Side-chain replacements in a nanobody modeled against a Sphingomonas MoaD/ThiS family protein

The starting design was a 126-residue nanobody that met its target, a MoaD/ThiS family protein from Sphingomonas, mainly through CDR2 and CDR3. The structures and all statements about binding here come from computational prediction, not measurement.

Target sequence: MKVRFYGRLGEMLGAEIDVDPPAGTDTVLKLREVLVQTYPDASTDLRQRSRACIADTMVSEDHKLLGTETIEFFPPLSGG

Starting nanobody sequence: EVQLVESGGGLVQPGGSLRLSCAASGRTSSIYAMAWFRQAPGQEREFVAGIIGNNVVKLYADSVRGRFTNSRDNSKNTLYLQMNSLRAEDTAVYYCAATTRRPSANWYRNPSFDYWGQGTLVTVSS

In silico complex, binder last:
Amino acid sequence: MKVRFYGRLGEMLGAEIDVDPPAGTDTVLKLREVLVQTYPDASTDLRQRSRACIADTMVSEDHKLLGTETIEFFPPLSGG
Amino acid sequence: EVQLVESGGGLVQPGGSLRLSCAASGRTSSIYAMAWFRQAPGQEREFVAGIIGNNVVKLYADSVRGRFTNSRDNSKNTLYLQMNSLRAEDTAVYYCAATTRRPSANWYRNPSFDYWGQGTLVTVSS
């Protein structure tokens, strides 16, 4: 699946990476934890300062993943 | 303790394709991440593509995204770089690199890799 990062996360991790997560990574929360394990220095930004979106819709941490989606992580900045 | 040997370089016309291989030997089970770097004459070595874990995370430099694909075959302890739509600017010596440490964020900009190959030359003749 493709993972895109905006704001500070994009500056730290690059704008886009491809992820093939381990078996059982079937929720947004589990994917977030895979990313934290991959990039420990970004754990605060990943866990506390990012919101997950799929198809321009904000998704919850228990949202189910098919493994084919593009998921985007935005900073928590409200509005502009 | 980890040895890396690149192969598959050569001369190719613009628009052509090459596939590079990097065979790893020694204590390969300790490898956390592998990457391709390249260095053109008179230039600094630059990141091309990387893989963290067992193909879990893949990333590419913006200049090669969409044209190059990296992959790792753990049964053969080999890292591959499929290079398509080659351009004269891709001419360089390509190096395989590996680390046994968990890298920091922005690891692809940091020369923290423990093991390096000798390089394989890719020439794209215009």

Residues are numbered sequentially along each chain, not by an antibody scheme. CDR2 lay along a target strand, with V56 and K58 forming backbone hydrogen bonds to the target's D20 and D18. Nanobody I52 packed on target T38 and Y39, and V57 on target I17 and T38. Framework R65 made a salt bridge and a hydrogen bond with target E16. In CDR3, A105, N106 and Y108 met the target helix at M12 and L13, while R102 rested on target P40. Each design below changed only the nanobody and was compared with the parent, the best design up to that point.

The first design combined I52Y and N55H in CDR2 with S104L in CDR3. I52 had packed on target T38 and Y39, while N55 and S104 had only grazed target D20 and D41. The result was a worse predicted binder. It had no reliable pose, so the cause was uncertain, although tyrosine may have been too bulky at position 52.

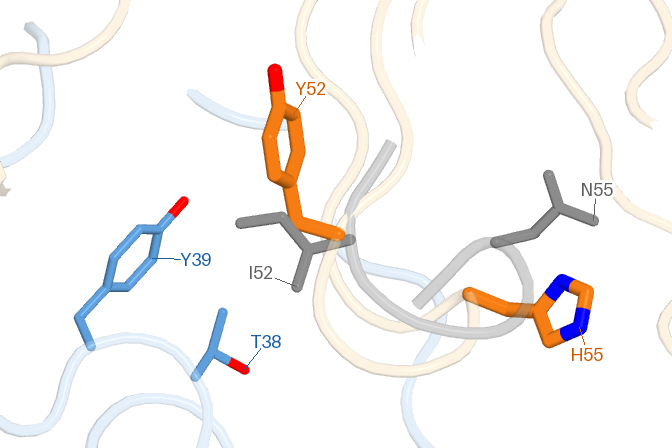
I52Y and N55H near target T38 and Y39, with old side chains in gray, new ones in orange and target residues in blue. Throughout, dashed lines are the polar contacts of just the one model drawn; the discussion ignores those that don't recur across predictions.

V57Q and Y108H replaced residues that packed on the target's I17 and T38 and on its L13, respectively. The predicted effect on affinity was detrimental, and the nanobody could not be placed with confidence. Both replacements put more polar groups against largely nonpolar surface, which may explain the loss.

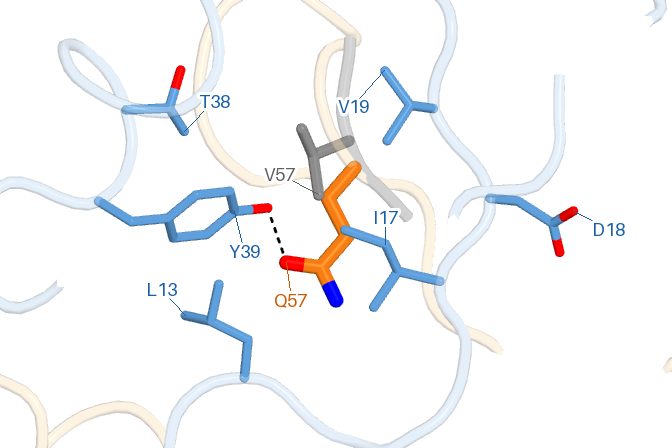
V57Q with target I17, V19, T38 and Y39.

V56I and N106Y changed residues whose backbones bonded to target D20 and M12, and S112A changed one without steady contact. When these were modeled, the complex was stabilized, and this design became the parent. I56 kept its backbone bond, Y106 packed on target E11 and M12, and A112 stayed clear of the target. In addition, nanobody L59 now packed on target I17, and Y108 hydrogen-bonded to the backbone of target E11. Better coverage of the helix was a plausible reason, though no replacement was tested alone.

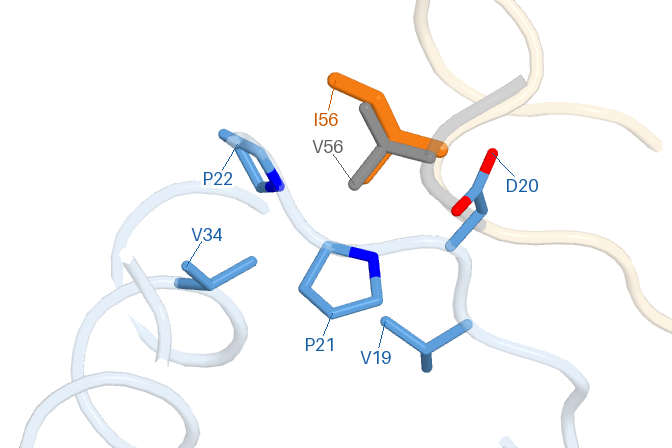
V56I with target D20, P21, P22 and V34.

Y32L, L59F and R102P came next. Y32, in CDR1, had brushed target Q37, L59 had packed on target I17, and R102 had bonded to the target's Q37 backbone and packed on its P40. The variant was predicted to bind worse and gave no dependable pose. Proline cannot donate arginine's hydrogen bond, and phenylalanine may have fitted poorly against the strand.

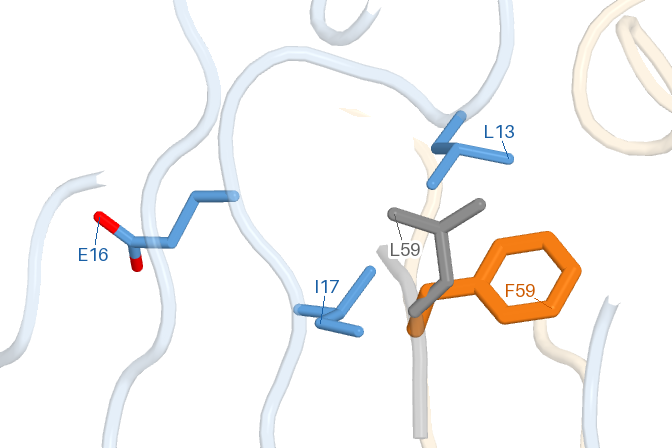
L59F with target L13, E16 and I17.

L59E, Y106D and R109K altered the packing on target I17, the packing on target E11 and M12, and a marginal contact with target E11, respectively. The prediction was for greatly reduced binding, with no settled pose. The new carboxylates probably suited neither the nonpolar surfaces nor the nearby acidic E11 and E16 of the target.

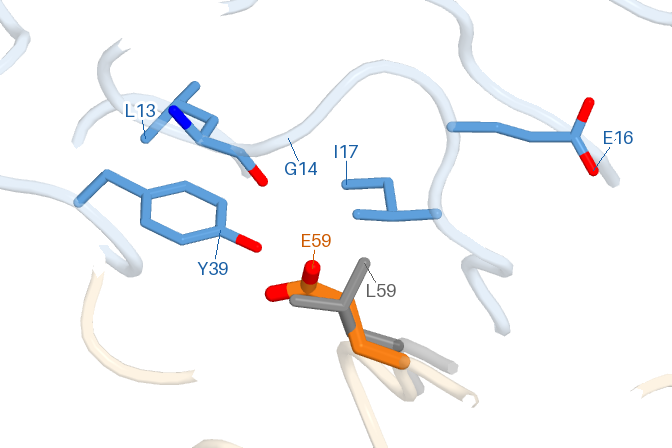
L59E with target L13, G14, E16 and I17.

L59I, R102F and A105L replaced residues lying against the target's I17, its Q37 and P40, and its M12, respectively. They gave a far worse predicted binder, whose position was unresolved. All the new side chains were hydrophobic, so shape may have mattered, with leucine perhaps overfilling the space occupied by alanine.

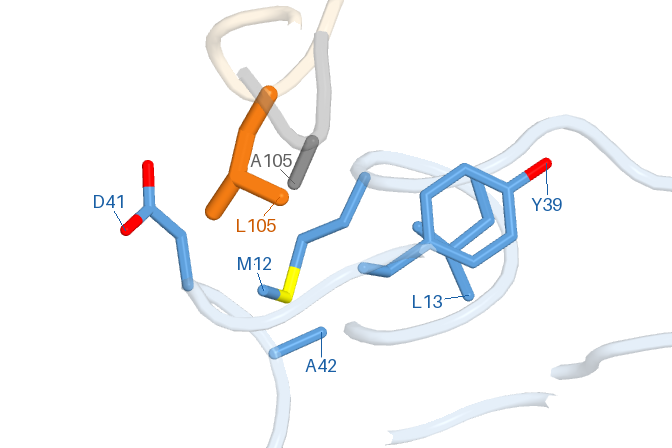
A105L with target M12, L13, Y39 and D41.

N55K changed a residue at the fringe of target D20, and Y106L removed the ring lying on target E11 and M12. The expected effect on affinity was unfavorable, and no trustworthy pose emerged. Leucine may have covered the helix less well than tyrosine, and any attraction between lysine and target D20 apparently did not compensate.

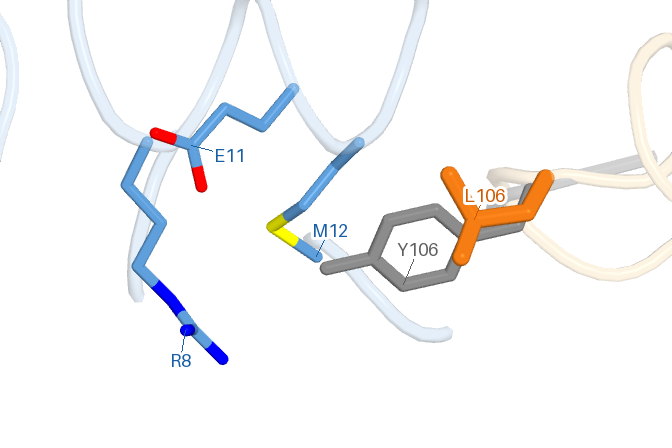
Y106L with target R8, E11 and M12.

A105I and Y106W enlarged neighboring CDR3 residues that both packed on target M12. In the model, the complex was destabilized and its geometry became uncertain. Crowding against the helix was a possible cause, but it could not be assigned to either replacement.

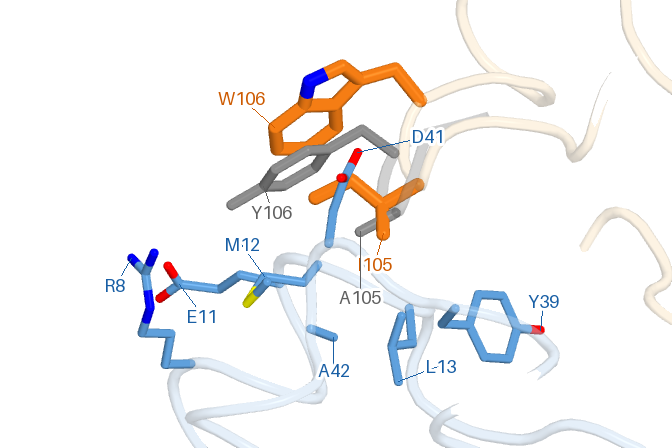
A105I and Y106W with target E11, M12, L13 and Y39.

I56D changed a residue backbone-bonded to target D20, and S104R one that lightly touched target D41. This variant was expected to bind far worse, and it lacked a credible pose. An aspartate beside target D20 may have repelled it and disturbed the strand pairing, although the arginine could also have contributed.

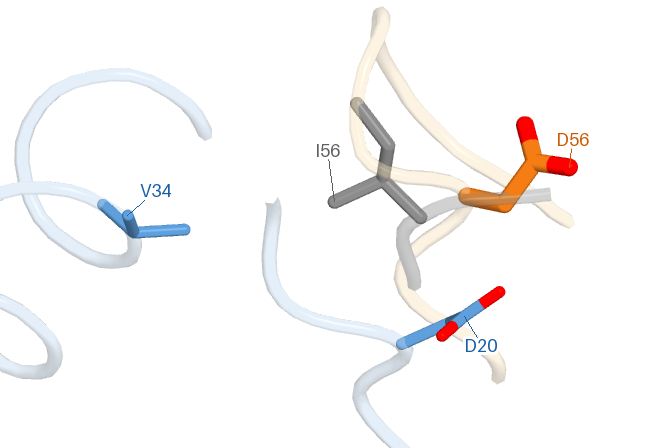
I56D with target D20 and V34.

A105N, Y106L and Y108A all fell in the stretch facing the target helix. A105 and Y106 had packed on target M12, and Y108 had bonded to the target's E11 backbone and packed on its L13 and G14. Predicted binding fell sharply, and no pose was well supported. Losing both rings while adding a polar group probably removed much of the packing there.

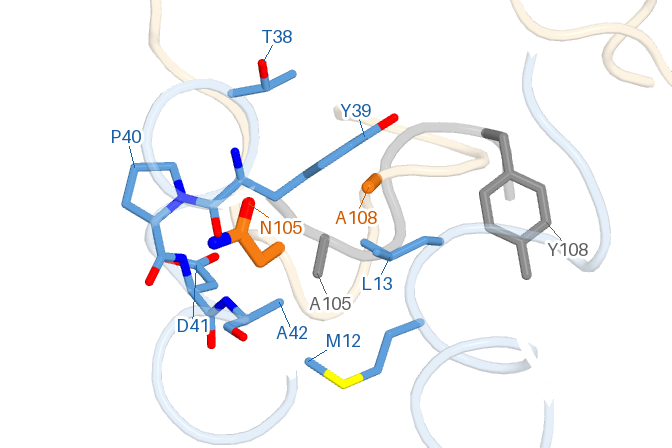
Y108A and A105N, with the variant laid onto the parent's pose, near target M12, L13, Y39 and D41.

N55Q, K58R and W107G were tried together. K58 had paired with the backbone of target D18, while N55 and W107 had only skimmed target D20 and Y39. The design was a worse predicted binder, with no clear placement. Since the first two replacements were conservative, the exchange of tryptophan for flexible glycine was a reasonable suspect.

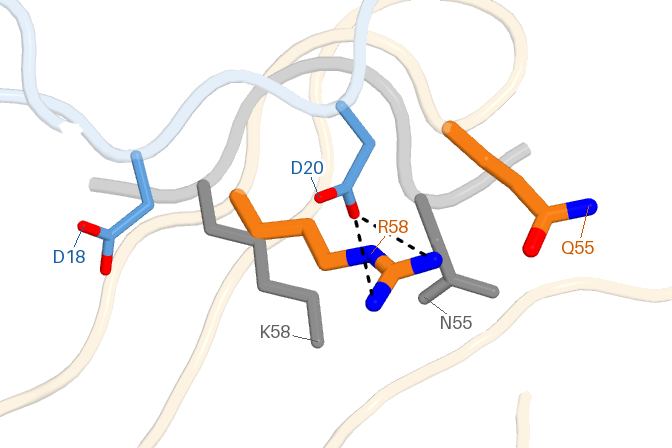
K58R and N55Q with target D18 and D20.

I52R, Y106H and R109K affected the packing on target T38 and Y39, the packing on target E11 and M12, and a slight touch on target E11. The computed effect on affinity was detrimental, and the pose was indeterminate. A long, charged arginine may have been hard to accommodate at position 52, and histidine offered less nonpolar surface than tyrosine.

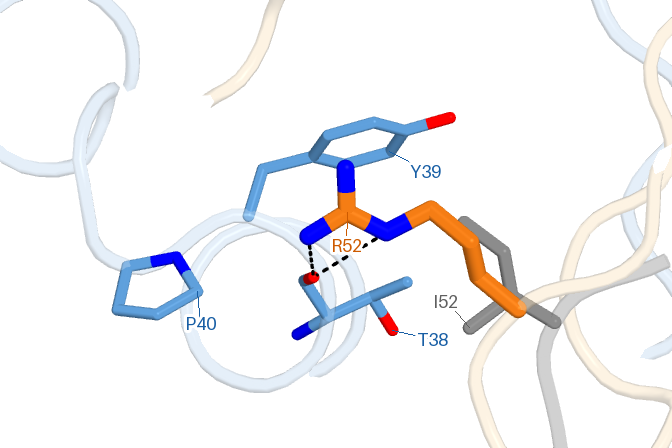
I52R with target T38, Y39 and P40.

I52V shortened the residue on target T38 and Y39, while Y106R and Y108D replaced the tyrosines covering target E11 through G14. Modeling indicated a less stable complex. V52 reached only target T38, and neither R106 nor D108 held a steady contact, suggesting that charged side chains could not substitute for the rings on this helix.

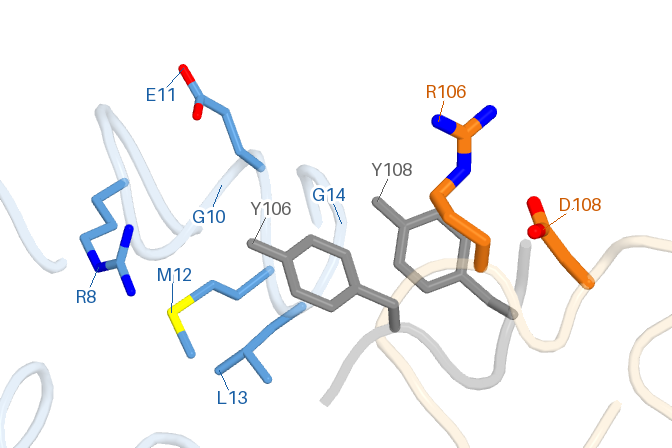
Y108D and Y106R with target E11, M12, L13 and G14.

P103V and D114N changed CDR3 residues that had no persistent contact with the target. The variant was predicted to bind better and became the parent. V103 lightly touched target T38, Y39 and P40, whereas N114 made no steady contact. These small changes did not clearly explain the gain, which may have come from altered loop geometry or the loss of a negative charge near an acidic surface.

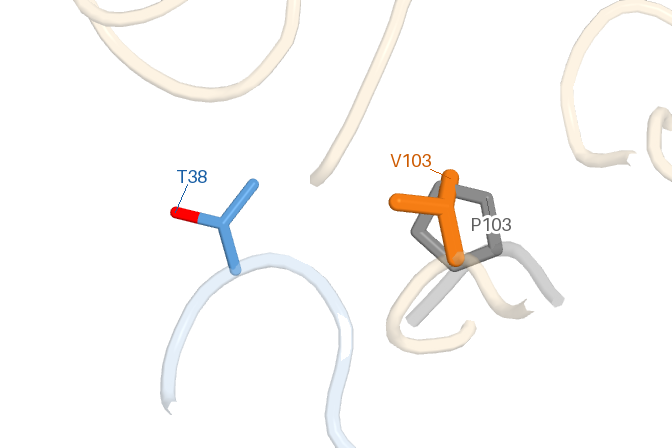
P103V with target T38.

Y32T, T99L and R102Q followed. Y32 had grazed target Q37 and T38, T99 had no steady contact, and R102 had bonded to the backbone of target Q37. The prediction was for enhanced binding, and the design was adopted as the parent. Q102 packed on target P40, while T32 and L99 stayed off the target. Nanobody A105 gained a backbone hydrogen bond to target D41 as S104 lost its packing there, suggesting that CDR3 had settled differently.

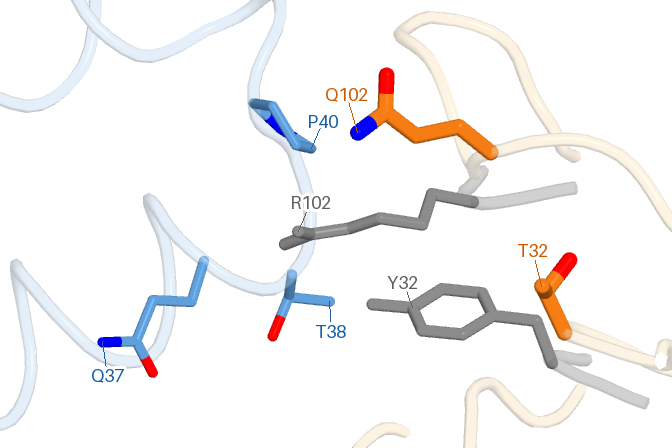
R102Q and Y32T with target Q37, T38 and P40.

I52T, I56L, L59M and Y108S were then combined. I52 had packed on target T38 and Y39, I56 had paired with target D20, L59 had packed on target G14 and I17, and Y108 had contacted target E11, L13 and G14. The outcome was a much worse predicted binder. S108 made no steady contact, T52 kept only target T38, M59 kept only target I17, and Q102 left target P40. L56 retained its backbone bond and added packing on target P22, while nanobody N54, V57 and R65 also gained contacts. Those gains apparently could not offset the losses, of which Y108 seemed the most important.

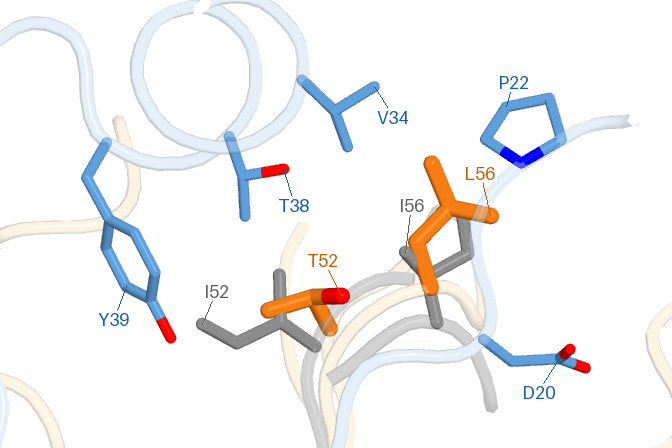
I56L and I52T with target D20, P22, T38 and Y39.

I56V and Q102R restored the starting residues opposite target D20 and P40, and R109Y changed a residue then without steady contact. The predicted effect on affinity was negative. V56 kept the backbone bond, R102 still packed on target P40, and Y109 did not engage the target, so the contacts offered no explanation.

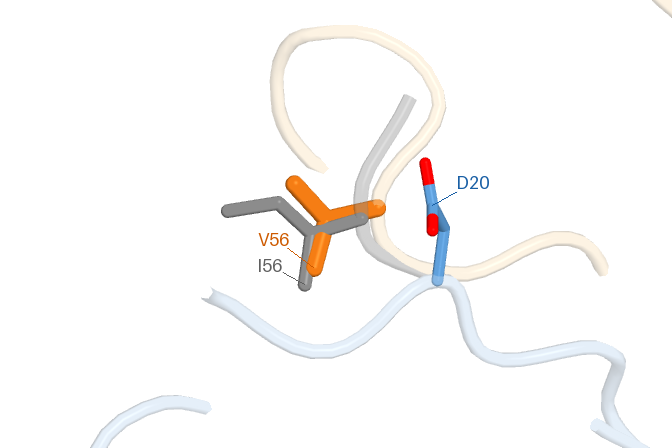
I56V with target D20.

V57I, Q102R and V103P replaced residues that in this parent packed on target I17, P40 and Y39, respectively. The modeled complex was destabilized. I57 spread over target I17, V19, T38 and Y39, and R102 regained its bond to the target's Q37 backbone, but P103 made only glancing contact. Weaker packing on target Y39 or a stiffer loop may have outweighed the additions. Q102R also appeared in the preceding design, but was never isolated.

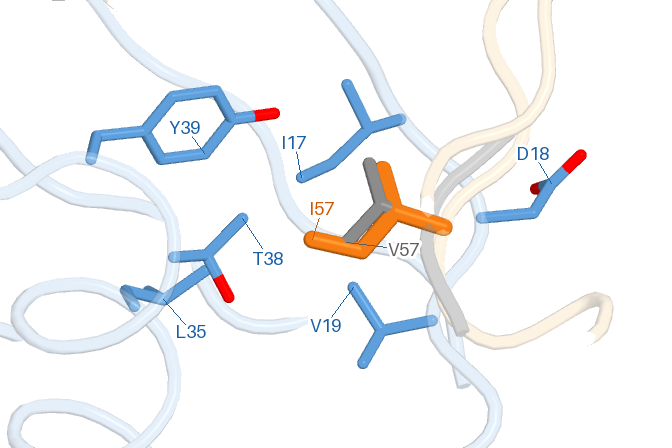
V57I with target I17, V19, T38 and Y39.

I52T, G53A and N54D in CDR2 were combined with F113Y in CDR3. Of the old residues, only I52 had steady contacts, with target T38 and Y39. The variant was predicted to bind better and replaced the parent. T52 only brushed target T38, and the other new residues made no steady contact. However, nanobody I56 now packed on target P22, and W107 hydrogen-bonded to target Y39. The benefit was therefore probably indirect, through repositioning of the loops.

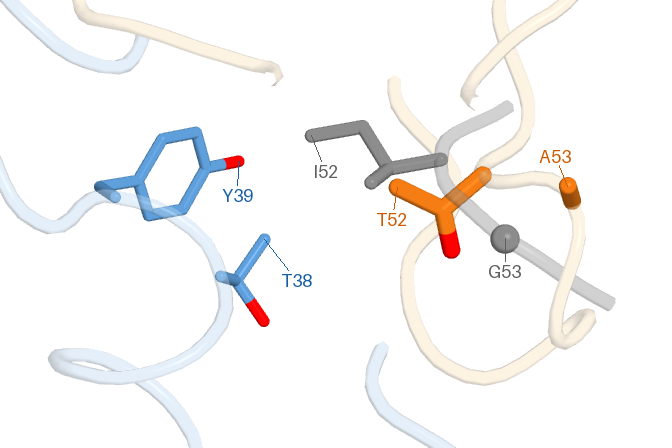
I52T and G53A with target T38 and Y39.

This design was the best overall, with a confidently modeled interface and far better predicted binding than the start. It carried Y32T, I52T, G53A, N54D, V56I, T99L, R102Q, P103V, N106Y, S112A, F113Y and D114N.

Final nanobody sequence: EVQLVESGGGLVQPGGSLRLSCAASGRTSSITAMAWFRQAPGQEREFVAGITADNIVKLYADSVRGRFTNSRDNSKNTLYLQMNSLRAEDTAVYYCAALTRQVSAYWYRNPAYNYWGQGTLVTVSS

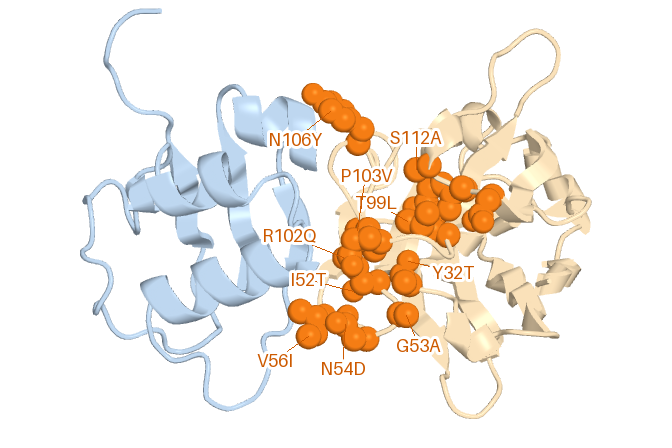
The final complex, with the target in pale blue, the nanobody in pale orange and side chains that differ from the start as orange spheres.

Taken together, the predictions favored a binder that paired with the target's strand, covered the adjacent helix and reached the loop from Y39 to D41. Along the strand, nanobody I56 and K58 supplied backbone bonds to target D20 and D18, with I56 also packing on target P22. Aliphatic V57 and L59 covered target I17, and positively charged R65 met target E16. On the helix, the favored arrangement was a small residue at nanobody position 105 and tyrosines at 106 and 108, covering target E11, M12 and L13. At the loop, nanobody V103 and W107 engaged target Y39, Q102 rested on target P40, and the A105 backbone bonded to target D41.

The predictions disfavored designs with acidic residues at nanobody positions 56, 59, 106 or 108, bulky residues at 52, anything larger than alanine at 105, or the loss of either tyrosine on the helix. Additional contacts did not by themselves ensure a better prediction. Because every design changed several residues, these preferences describe combinations and remain inferences for any single position.